The target was the anti-sigma factor antagonist of a Poribacteria bacterium.

Target sequence: MLHSLNNCRLTNSLKCCKIKKINWCFQFFRKSRRREFMATTIRQQDGVAILEPNGKIMGASVSELRDVITSQIDASDEPRILINFERVTMMDSSGLGTLMGAHVAATRKNGRIGVIHVGKNIKNLIVRSRLVSIFEHFDDEDAAVSGLSSGD

Starting minibinder sequence: PSKEEREGLKDFLEFMIEEGKKKNVSPKEMKDYIPMFAMMFKEAKKFGVSVKDILDYMKKLFLKMIQ

The two are predicted to dock like this:
């Protein structure tokens, strides 16, 4: 009885891999559903995680963005992250600090963070200037995905 | 903040002043940079990154911004 339940350990790492794959997918799915309630959209294209926050990145939404970015950094050995600012209207210093901290975490894993549409709806010129100075900056999503996925 | 954090931040501030002088960074620009890096440090700790790695990144970023 206990013996037959433990046969998995001896004979088949594939069964353990399947179990781990299912658990990984379940954890990823749970994170995505939580984001649906609070607005940051997560997409994947060519190994690049595309994050689309909206509204104001300040106060409570900073911690939510940090959680989303952390999940993408943890999901990959060399994270490639694109943040689309098209729907972002404001960002305070804590939001900017959080993105810079995310960049530290991603860089330790040889990862990259890029940004697009920084000037579309953010009015603060200092915030816009900092974003394009710190991060890889691209003209549109296609250019960003191509640039971030290329390995350089 | 811990002793490691205080000593590391003091070292970073001295680094900023020294490197900023070499590149003729104005006092006004320094006044803008200091609170930005302070906030970056505060927020980066929340990612579980070591104090050393945060400070090393901040040094590299500062040099990039003033070149």
């Amino acid at each position: 009885m206990l013996h037959s339940l433990n046969n998995c350990r001896l004979t088949n790492s594939l069964k353990c891999c399947k179990i781990k794959k299912i658990n990984w997918c379940f954890q990823f799915f749970r994170k995505s559903r939580r984001r649906e309630f609070m607005a940051t959209t997560i997409r994947q294209q060519d190994g690049v995680a595309i994050l689309e926050p909206n509204g104001k990145i300040m106060g409570a939404s900073v911690s939510e963005l940090r959680d989303v970015i952390t999940s993408q950094i943890d999901a990959s050995d060399e994270p490639r992250i694109l943040i689309n600012f098209e729907r972002v209207t404001m960002m305070d210093s804590s939001g900017l600090g959080t993105l810079m901290g995310a960049h530290v975490a991603a860089t330790r894993k040889n990862g990259r963070i890029g940004v697009i549409h920084v000037g579309k709806n953010i009015k603060n010129l200092i915030v816009r200037s900092r974003l394009v100075s710190i991060f890889e900056h691209f003209d549109d999503e296609d250019a960003a995905v191509s640039g971030l996925s290329s390995g350089d | 903040p811990s002793k490691e954090e205080r000593e590391g931040l003091k070292d970073f501030l001295e680094f900023m002043i020294e490197e900023g002088k070499k590149k003729n960074v104005s006092p006004k620009e320094m006044k803008d940079y200091i609170p930005m890096f302070a906030m970056m440090f505060k927020e980066a700790k929340k990612f579980g990154v070591s104090v050393k790695d945060i400070l090393d990144y901040m040094k590299k970023l500062f040099l990039k911004m003033i070149q």

All structures and binding effects described here, however plausible, were computed rather than measured.

## Design 1

The starting binder, the first reference, received E to I at position 43, V to W at 49, D to T at 53 and K to T at 64. E43 and D53 had formed salt bridges with target R66 and R108, while V49 had touched target V104, A105 and R108, and K64 had hydrogen-bonded to target S133. For this variant, predicted binding strength shrank sharply. The binder shifted and all three polar links disappeared, which probably contributed.

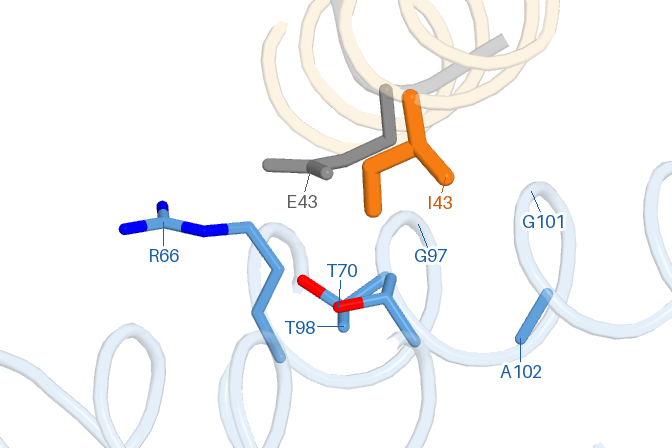
E (gray) to I (orange) at position 43, with the old binder overlaid on the new pose and target residues including R66 and T98 in blue. Here and below, any dashes link polar atoms that lie close in one sampled model; only those that persist from model to model count as bonds in the text.

## Design 2

The substitutions were M to Y at positions 39 and 40, F to Q at 47 and Y to H at 57. The original residues had covered a target surface including S93, M100, G101 and H103. Against the reference, the variant lost heavily on predicted affinity. It could not be placed reliably on the target, leaving the cause unresolved.

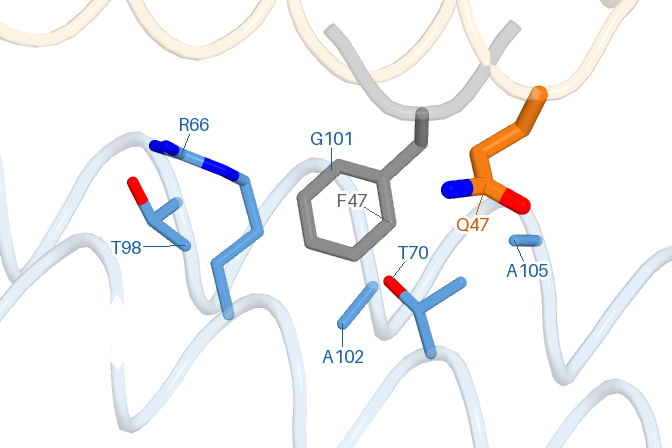
F to Q at position 47, with target R66, T98, G101 and A105.

## Design 3

In the third helix, I to W at position 54 accompanied Y to Q at 57. I54 had made no lasting contact, whereas Y57 had touched target V104 and hydrogen-bonded to target H103. With both applied, binding was expected to weaken greatly. W54 only grazed target V104, and Q57 no longer reached target H103, suggesting that the new ring could not replace the old one.

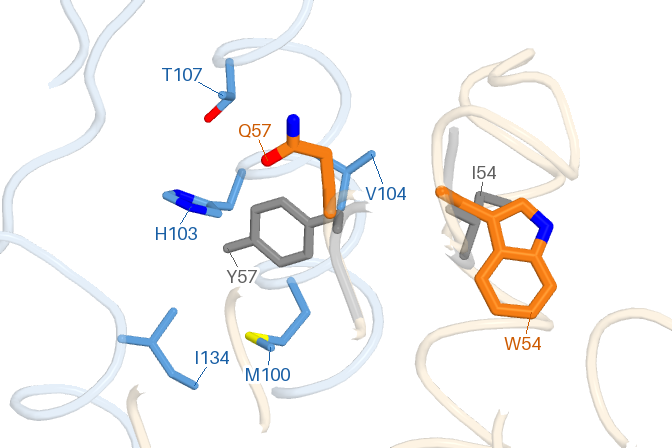
Y to Q at position 57 and I to W at 54, with target M100, H103 and V104.

## Design 4

L to A at position 61 was paired with K to R at 64. L61 had rested against target I134, and K64 had hydrogen-bonded to the backbone of target S133. The variant's predicted affinity increased greatly, and it became the reference. R64 kept that bond, added another to the same serine and joined A61 against target I134, whose backbone now bonded to binder Y57. A smaller neighbour and arginine's additional donors may together have seated the helix better.

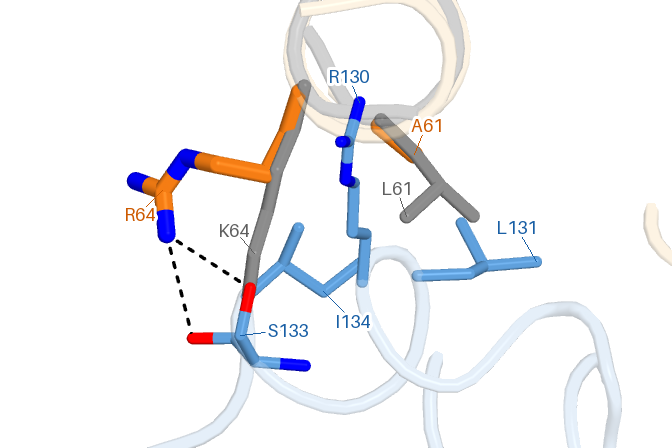
K to R at position 64 and L to A at 61, with target S133 and I134, the old binder overlaid on the new pose.

## Design 5

This design combined D to E at position 32 with Y to N at 33. Only Y33 had reached the target, brushing R128. For this variant, modelled binding strength persisted, and the reference was retained. Neither new residue engaged the target, so these side chains seemed peripheral.

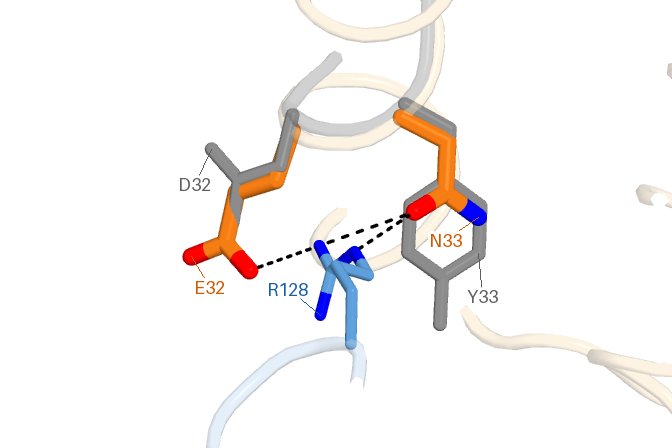
Y to N at position 33 and D to E at 32, with target R128.

## Design 6

Y to E at position 33 came with F to T at 47. Y33 had grazed target R128, while F47 had spanned target R66, I69, T98, G101, A102 and A105. Against the reference, the variant lost on predicted affinity. E33 formed a salt bridge with target R128, but T47 reached only target G101. The charge pair apparently could not repay the lost packing.

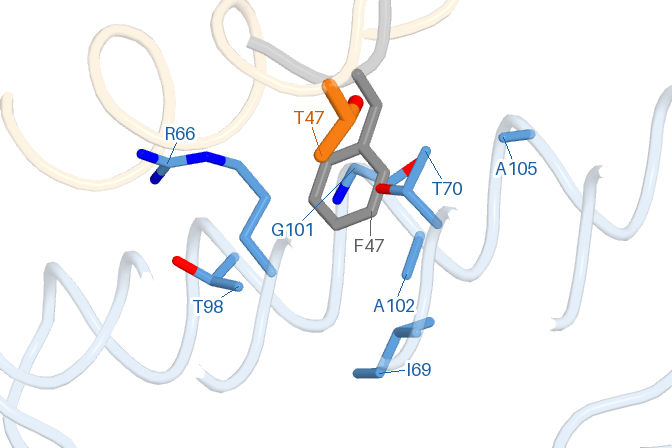
F to T at position 47, with target R66, I69, G101 and A105.

## Design 7

The substitutions were K to A at position 31, M to I at 39, and K to R at 59 and 60. Only M39 had made steady contact, with target S93 and S94. When these were applied, binding was expected to strengthen, and the variant became the reference. I39 kept both serine contacts and R60 brushed target I134, while a few contacts elsewhere faded. These changes did not explain the gain.

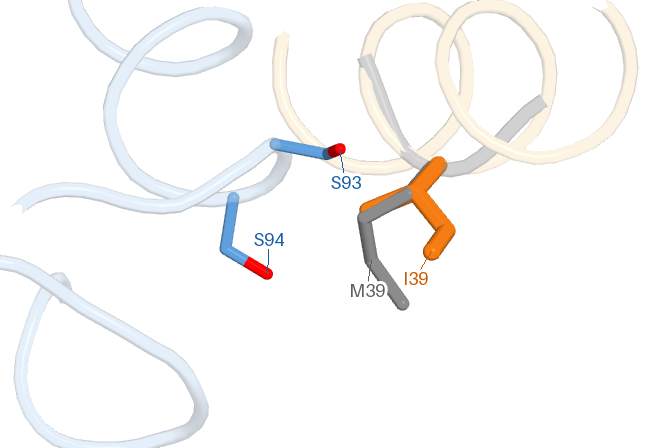
M to I at position 39, with target S93 and S94.

## Design 8

M to E at position 40 accompanied F to Y at 47. M40 had lain against target S93, L96, G97, M100 and L131, and F47 across the patch around target G101. Predicted affinity decreased greatly. E40 formed a salt bridge with target R130, and Y47 hydrogen-bonded to target T98 but left target I69 and A105. Burying polar groups on largely nonpolar surfaces probably cost more than the new bonds returned.

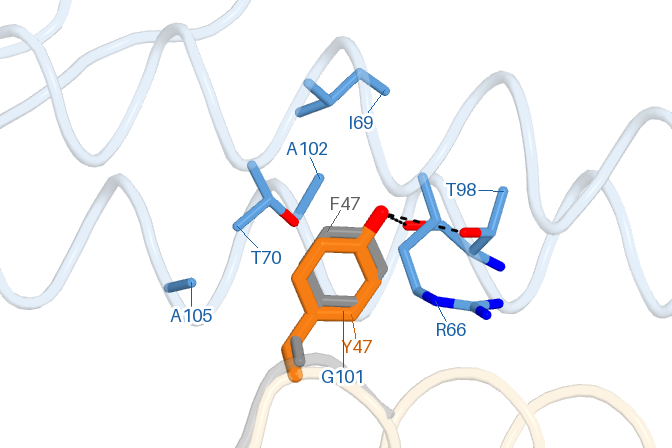
F to Y at position 47, with target I69, T98 and A105.

## Design 9

This design carried A to F at position 44, D to P at 53, Y to F at 57 and A to I at 61. Y57 had touched target M100, H103, V104 and I134, while the others had only skimmed the target. For this variant, computed binding strength shrank severely. No dependable binding arrangement emerged, although crowding and a proline within the helix were plausible causes.

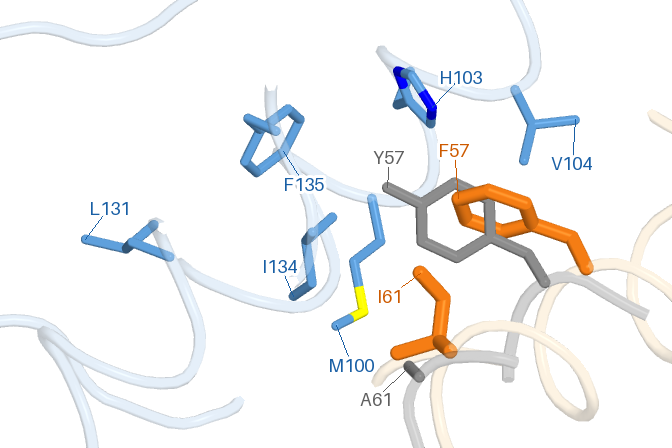
Y to F at position 57 and A to I at 61, with target H103, L131 and I134.

## Design 10

The substitutions were E to P at position 43, K to L at 46, A to V at 61 and R to M at 64. The first two residues had contacted target R66, and the others had lain by target I134. Against the reference, the variant lost substantially on predicted affinity. The binder moved, the salt bridge to target R66 vanished, and V61 and M64 made no steady contact. Proline may also have distorted the second helix.

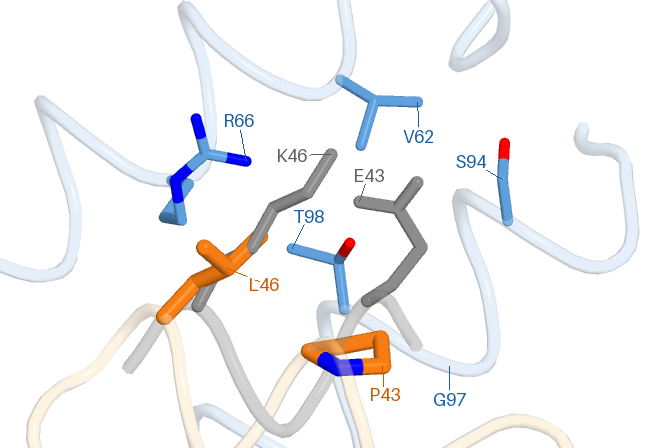
E to P at position 43 and K to L at 46, with target R66, G97 and T98.

## Design 11

F to Y at position 41 was combined with K to R at 46. F41 had grazed target M100, and K46 had sat beside the similarly charged target R66. With both applied, binding was predicted to weaken markedly. R46 retained the charge conflict, and the binder shifted, drawing its I39 away from target S93 and S94. Even these conservative exchanges appeared to disturb how the helix sat.

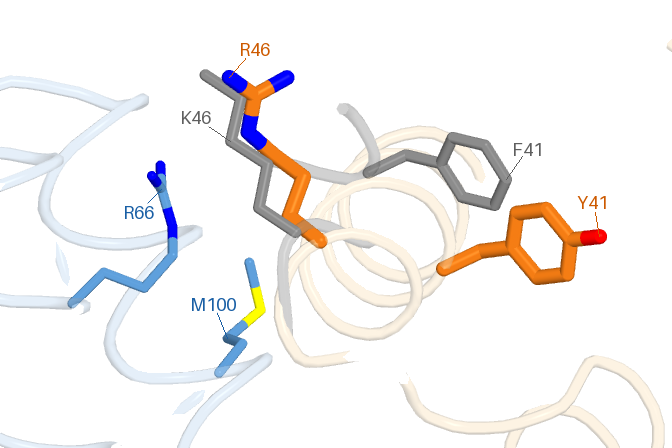
K to R at position 46 and F to Y at 41, with target R66 and M100.

## Design 12

This design introduced E to D at position 43, F to L at 47, V to T at 49 and Q to E at 67. On the target, E43 and F47 had shared R66, V49 had touched V104 and A105, and Q67 had brushed R130. Predicted affinity was maintained, and the reference stood. In a shifted pose, D43 kept the salt bridge while L47 met target T70, A105 and R108. Preserving an acid and a hydrophobic side chain may have allowed this adjustment.

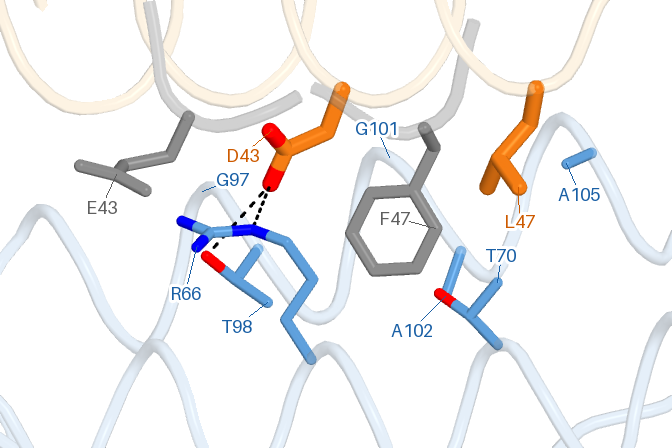
F to L at position 47 and E to D at 43, with target R66, T70, T98 and A105.

## Design 13

Three reversions, I to M at position 39, A to L at 61 and R to K at 64, joined F to Y at 41. On the target, I39 had touched S93 and S94, A61 and R64 had adjoined I134, and F41 had grazed M100. For this variant, predicted binding strength shrank greatly. The restored residues resumed their original contacts, but binder M40 and Y57 lost target L131 and I134, respectively, perhaps because leucine held that surface away.

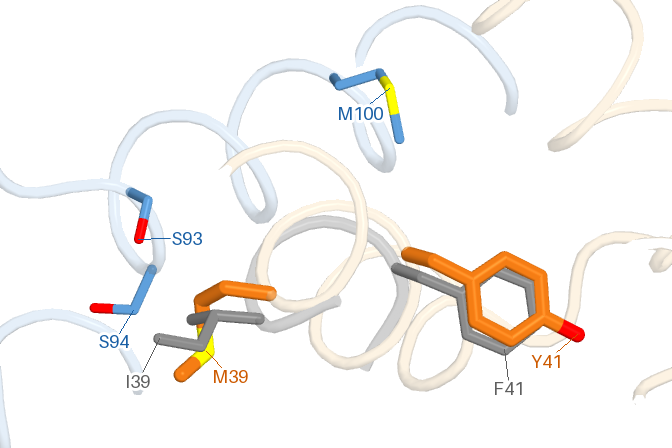
I to M at position 39 and F to Y at 41, with target S93, S94 and M100.

## Design 14

E to Y at position 43 and K to V at 46 replaced both charged residues facing target R66. Against the reference, the variant tied on predicted affinity and was not adopted. The binder shifted, and Y43 covered target T98, G101 and A102 while hydrogen-bonding to target T70 and the R66 backbone. These contacts, with relief of the lysine's repulsion, plausibly offset the missing salt bridge.

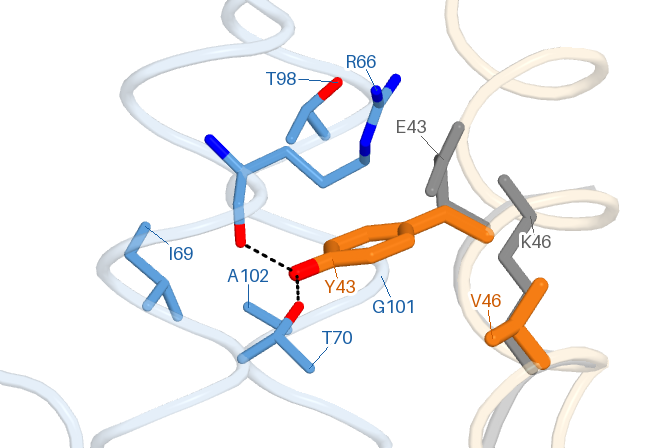
E to Y at position 43 and K to V at 46, with target R66, T70 and T98, the old binder overlaid on the new pose.

## Design 15

The substitutions were E to R at position 43, F to I at 47, I to Y at 54 and Q to M at 67. E43 and F47 had engaged target R66, while I54 and Q67 had skimmed target M100 and R130. When these were applied, binding was expected to weaken severely. The modelled placement was uncertain, so repulsion between binder R43 and target R66 remained a conjecture.

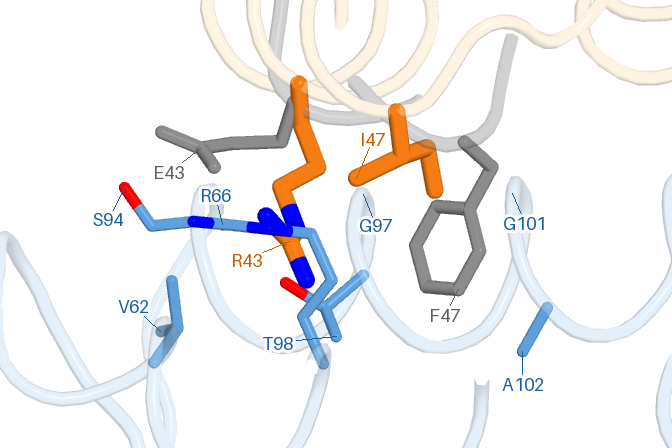
F to I at position 47 and E to R at 43, with target R66 and T98, the variant overlaid on the earlier pose.

## Design 16

This design combined R to K at position 6, N to K at 24, R to D at 60 and R to K at 64. Only R64 and, faintly, R60 had touched the target, both at I134. Predicted affinity decreased. K64 still met target I134, whereas D60 did not. The arginines beside that residue may have mattered, but the contacts changed too little to establish this.

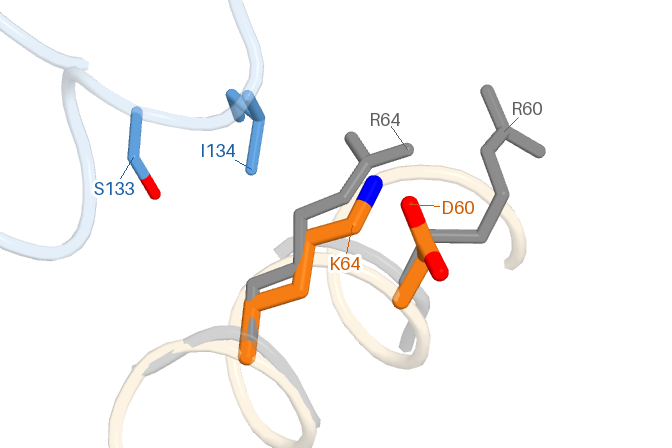
R to K at position 64 and R to D at 60, with target S133 and I134.

## Design 17

E to G at position 43 accompanied R to K at 64. E43 had paired with target R66, and R64 had leaned on target I134. For this variant, modelled binding strength shrank steeply. The binder moved, G43 made no steady contact, and K64 only brushed target S133 and I134. Besides removing the salt bridge, glycine may have loosened the helix.

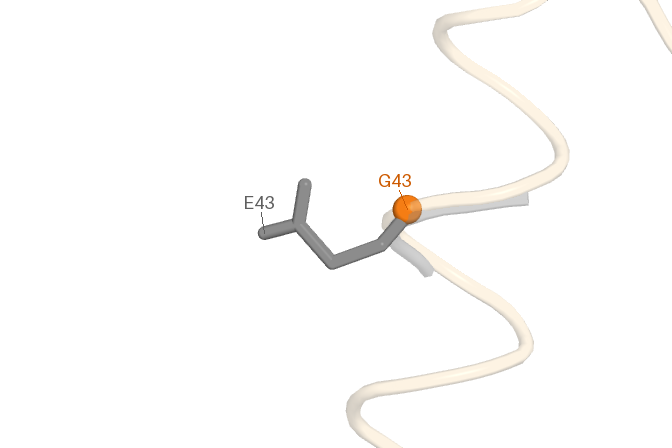
E to G at position 43, with the old binder overlaid on the new pose and no target residue near enough to draw.

## Design 18

F to Y at position 47 was paired with A to V at 61. F47 had covered the patch around target G101, and A61 had grazed target L131 and I134. Against the reference, the variant lost heavily on predicted affinity. Y47 again bonded to target T98 and left target I69. V61 met target I134, while binder M36 and M40 lost target L131. The added hydroxyl, the bulkier valine or both could have been responsible.

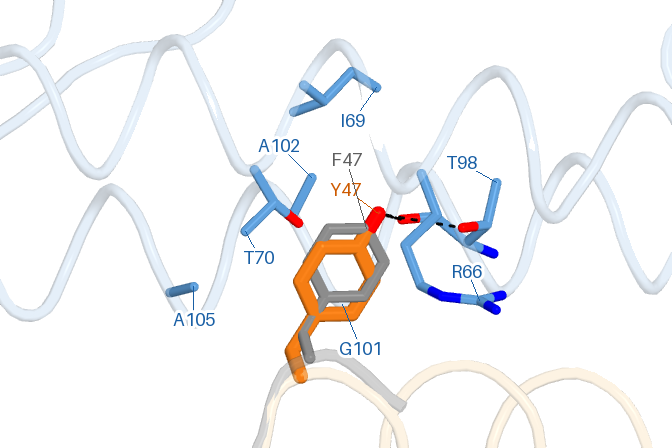
F to Y at position 47, with target R66, I69 and T98.

## Design 19

The substitutions were A to M at position 44, Y to F at 57, M to F at 58 and A to L at 61. Both alanines had only skimmed the target, M58 had touched target M100, and Y57 had hydrogen-bonded to target H103. With these applied, binding was expected to weaken greatly. M44 and L61 made fuller contact, but F57 lacked the hydrogen bond, F58 disengaged, and binder M36 and M40 lost target L131. The added bulk possibly propped the surfaces apart.

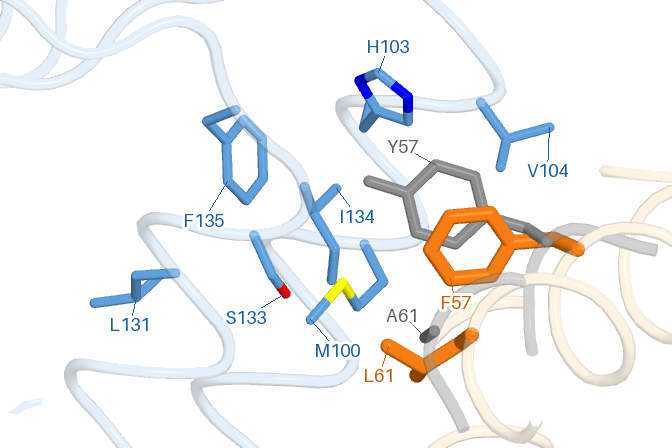
Y to F at position 57 and A to L at 61, with target H103, L131 and I134.

## The resulting binder

Design 7, which inherited both substitutions of design 4, was the best overall and was predicted to bind far more strongly than the starting binder.

Final sequence: PSKEEREGLKDFLEFMIEEGKKKNVSPKEMADYIPMFAIMFKEAKKFGVSVKDILDYMRRAFLRMIQ

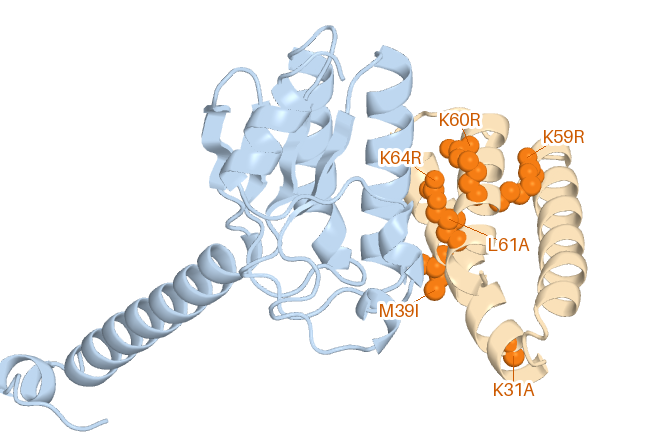
The final complex, with the target pale blue, the binder pale orange and side chains differing from the start as orange spheres.

The predictions favored a largely hydrophobic binder face, with M36, I39, M40, F47 and V49 along the target helix from S93 to A105, and M58 and M65 against target M100 and L131. At binder position 47, phenylalanine gave broad packing and leucine was tolerated in one combination, whereas designs with polar replacements fell behind. Position 43 appeared to need a polar link to target R66, supplied by an acid or, alongside V46, by tyrosine.

Near target H103, S133 and I134, the predictions favored a hydrogen-bonding aromatic residue at binder position 57, a small one at 61 and arginine at 64. They disfavored designs with extra bulk at 44 or 61, charge at 40, tyrosine at 41, or proline or glycine introduced into the contacting helices. Because every design changed several residues, these preferences remained inferences from combinations.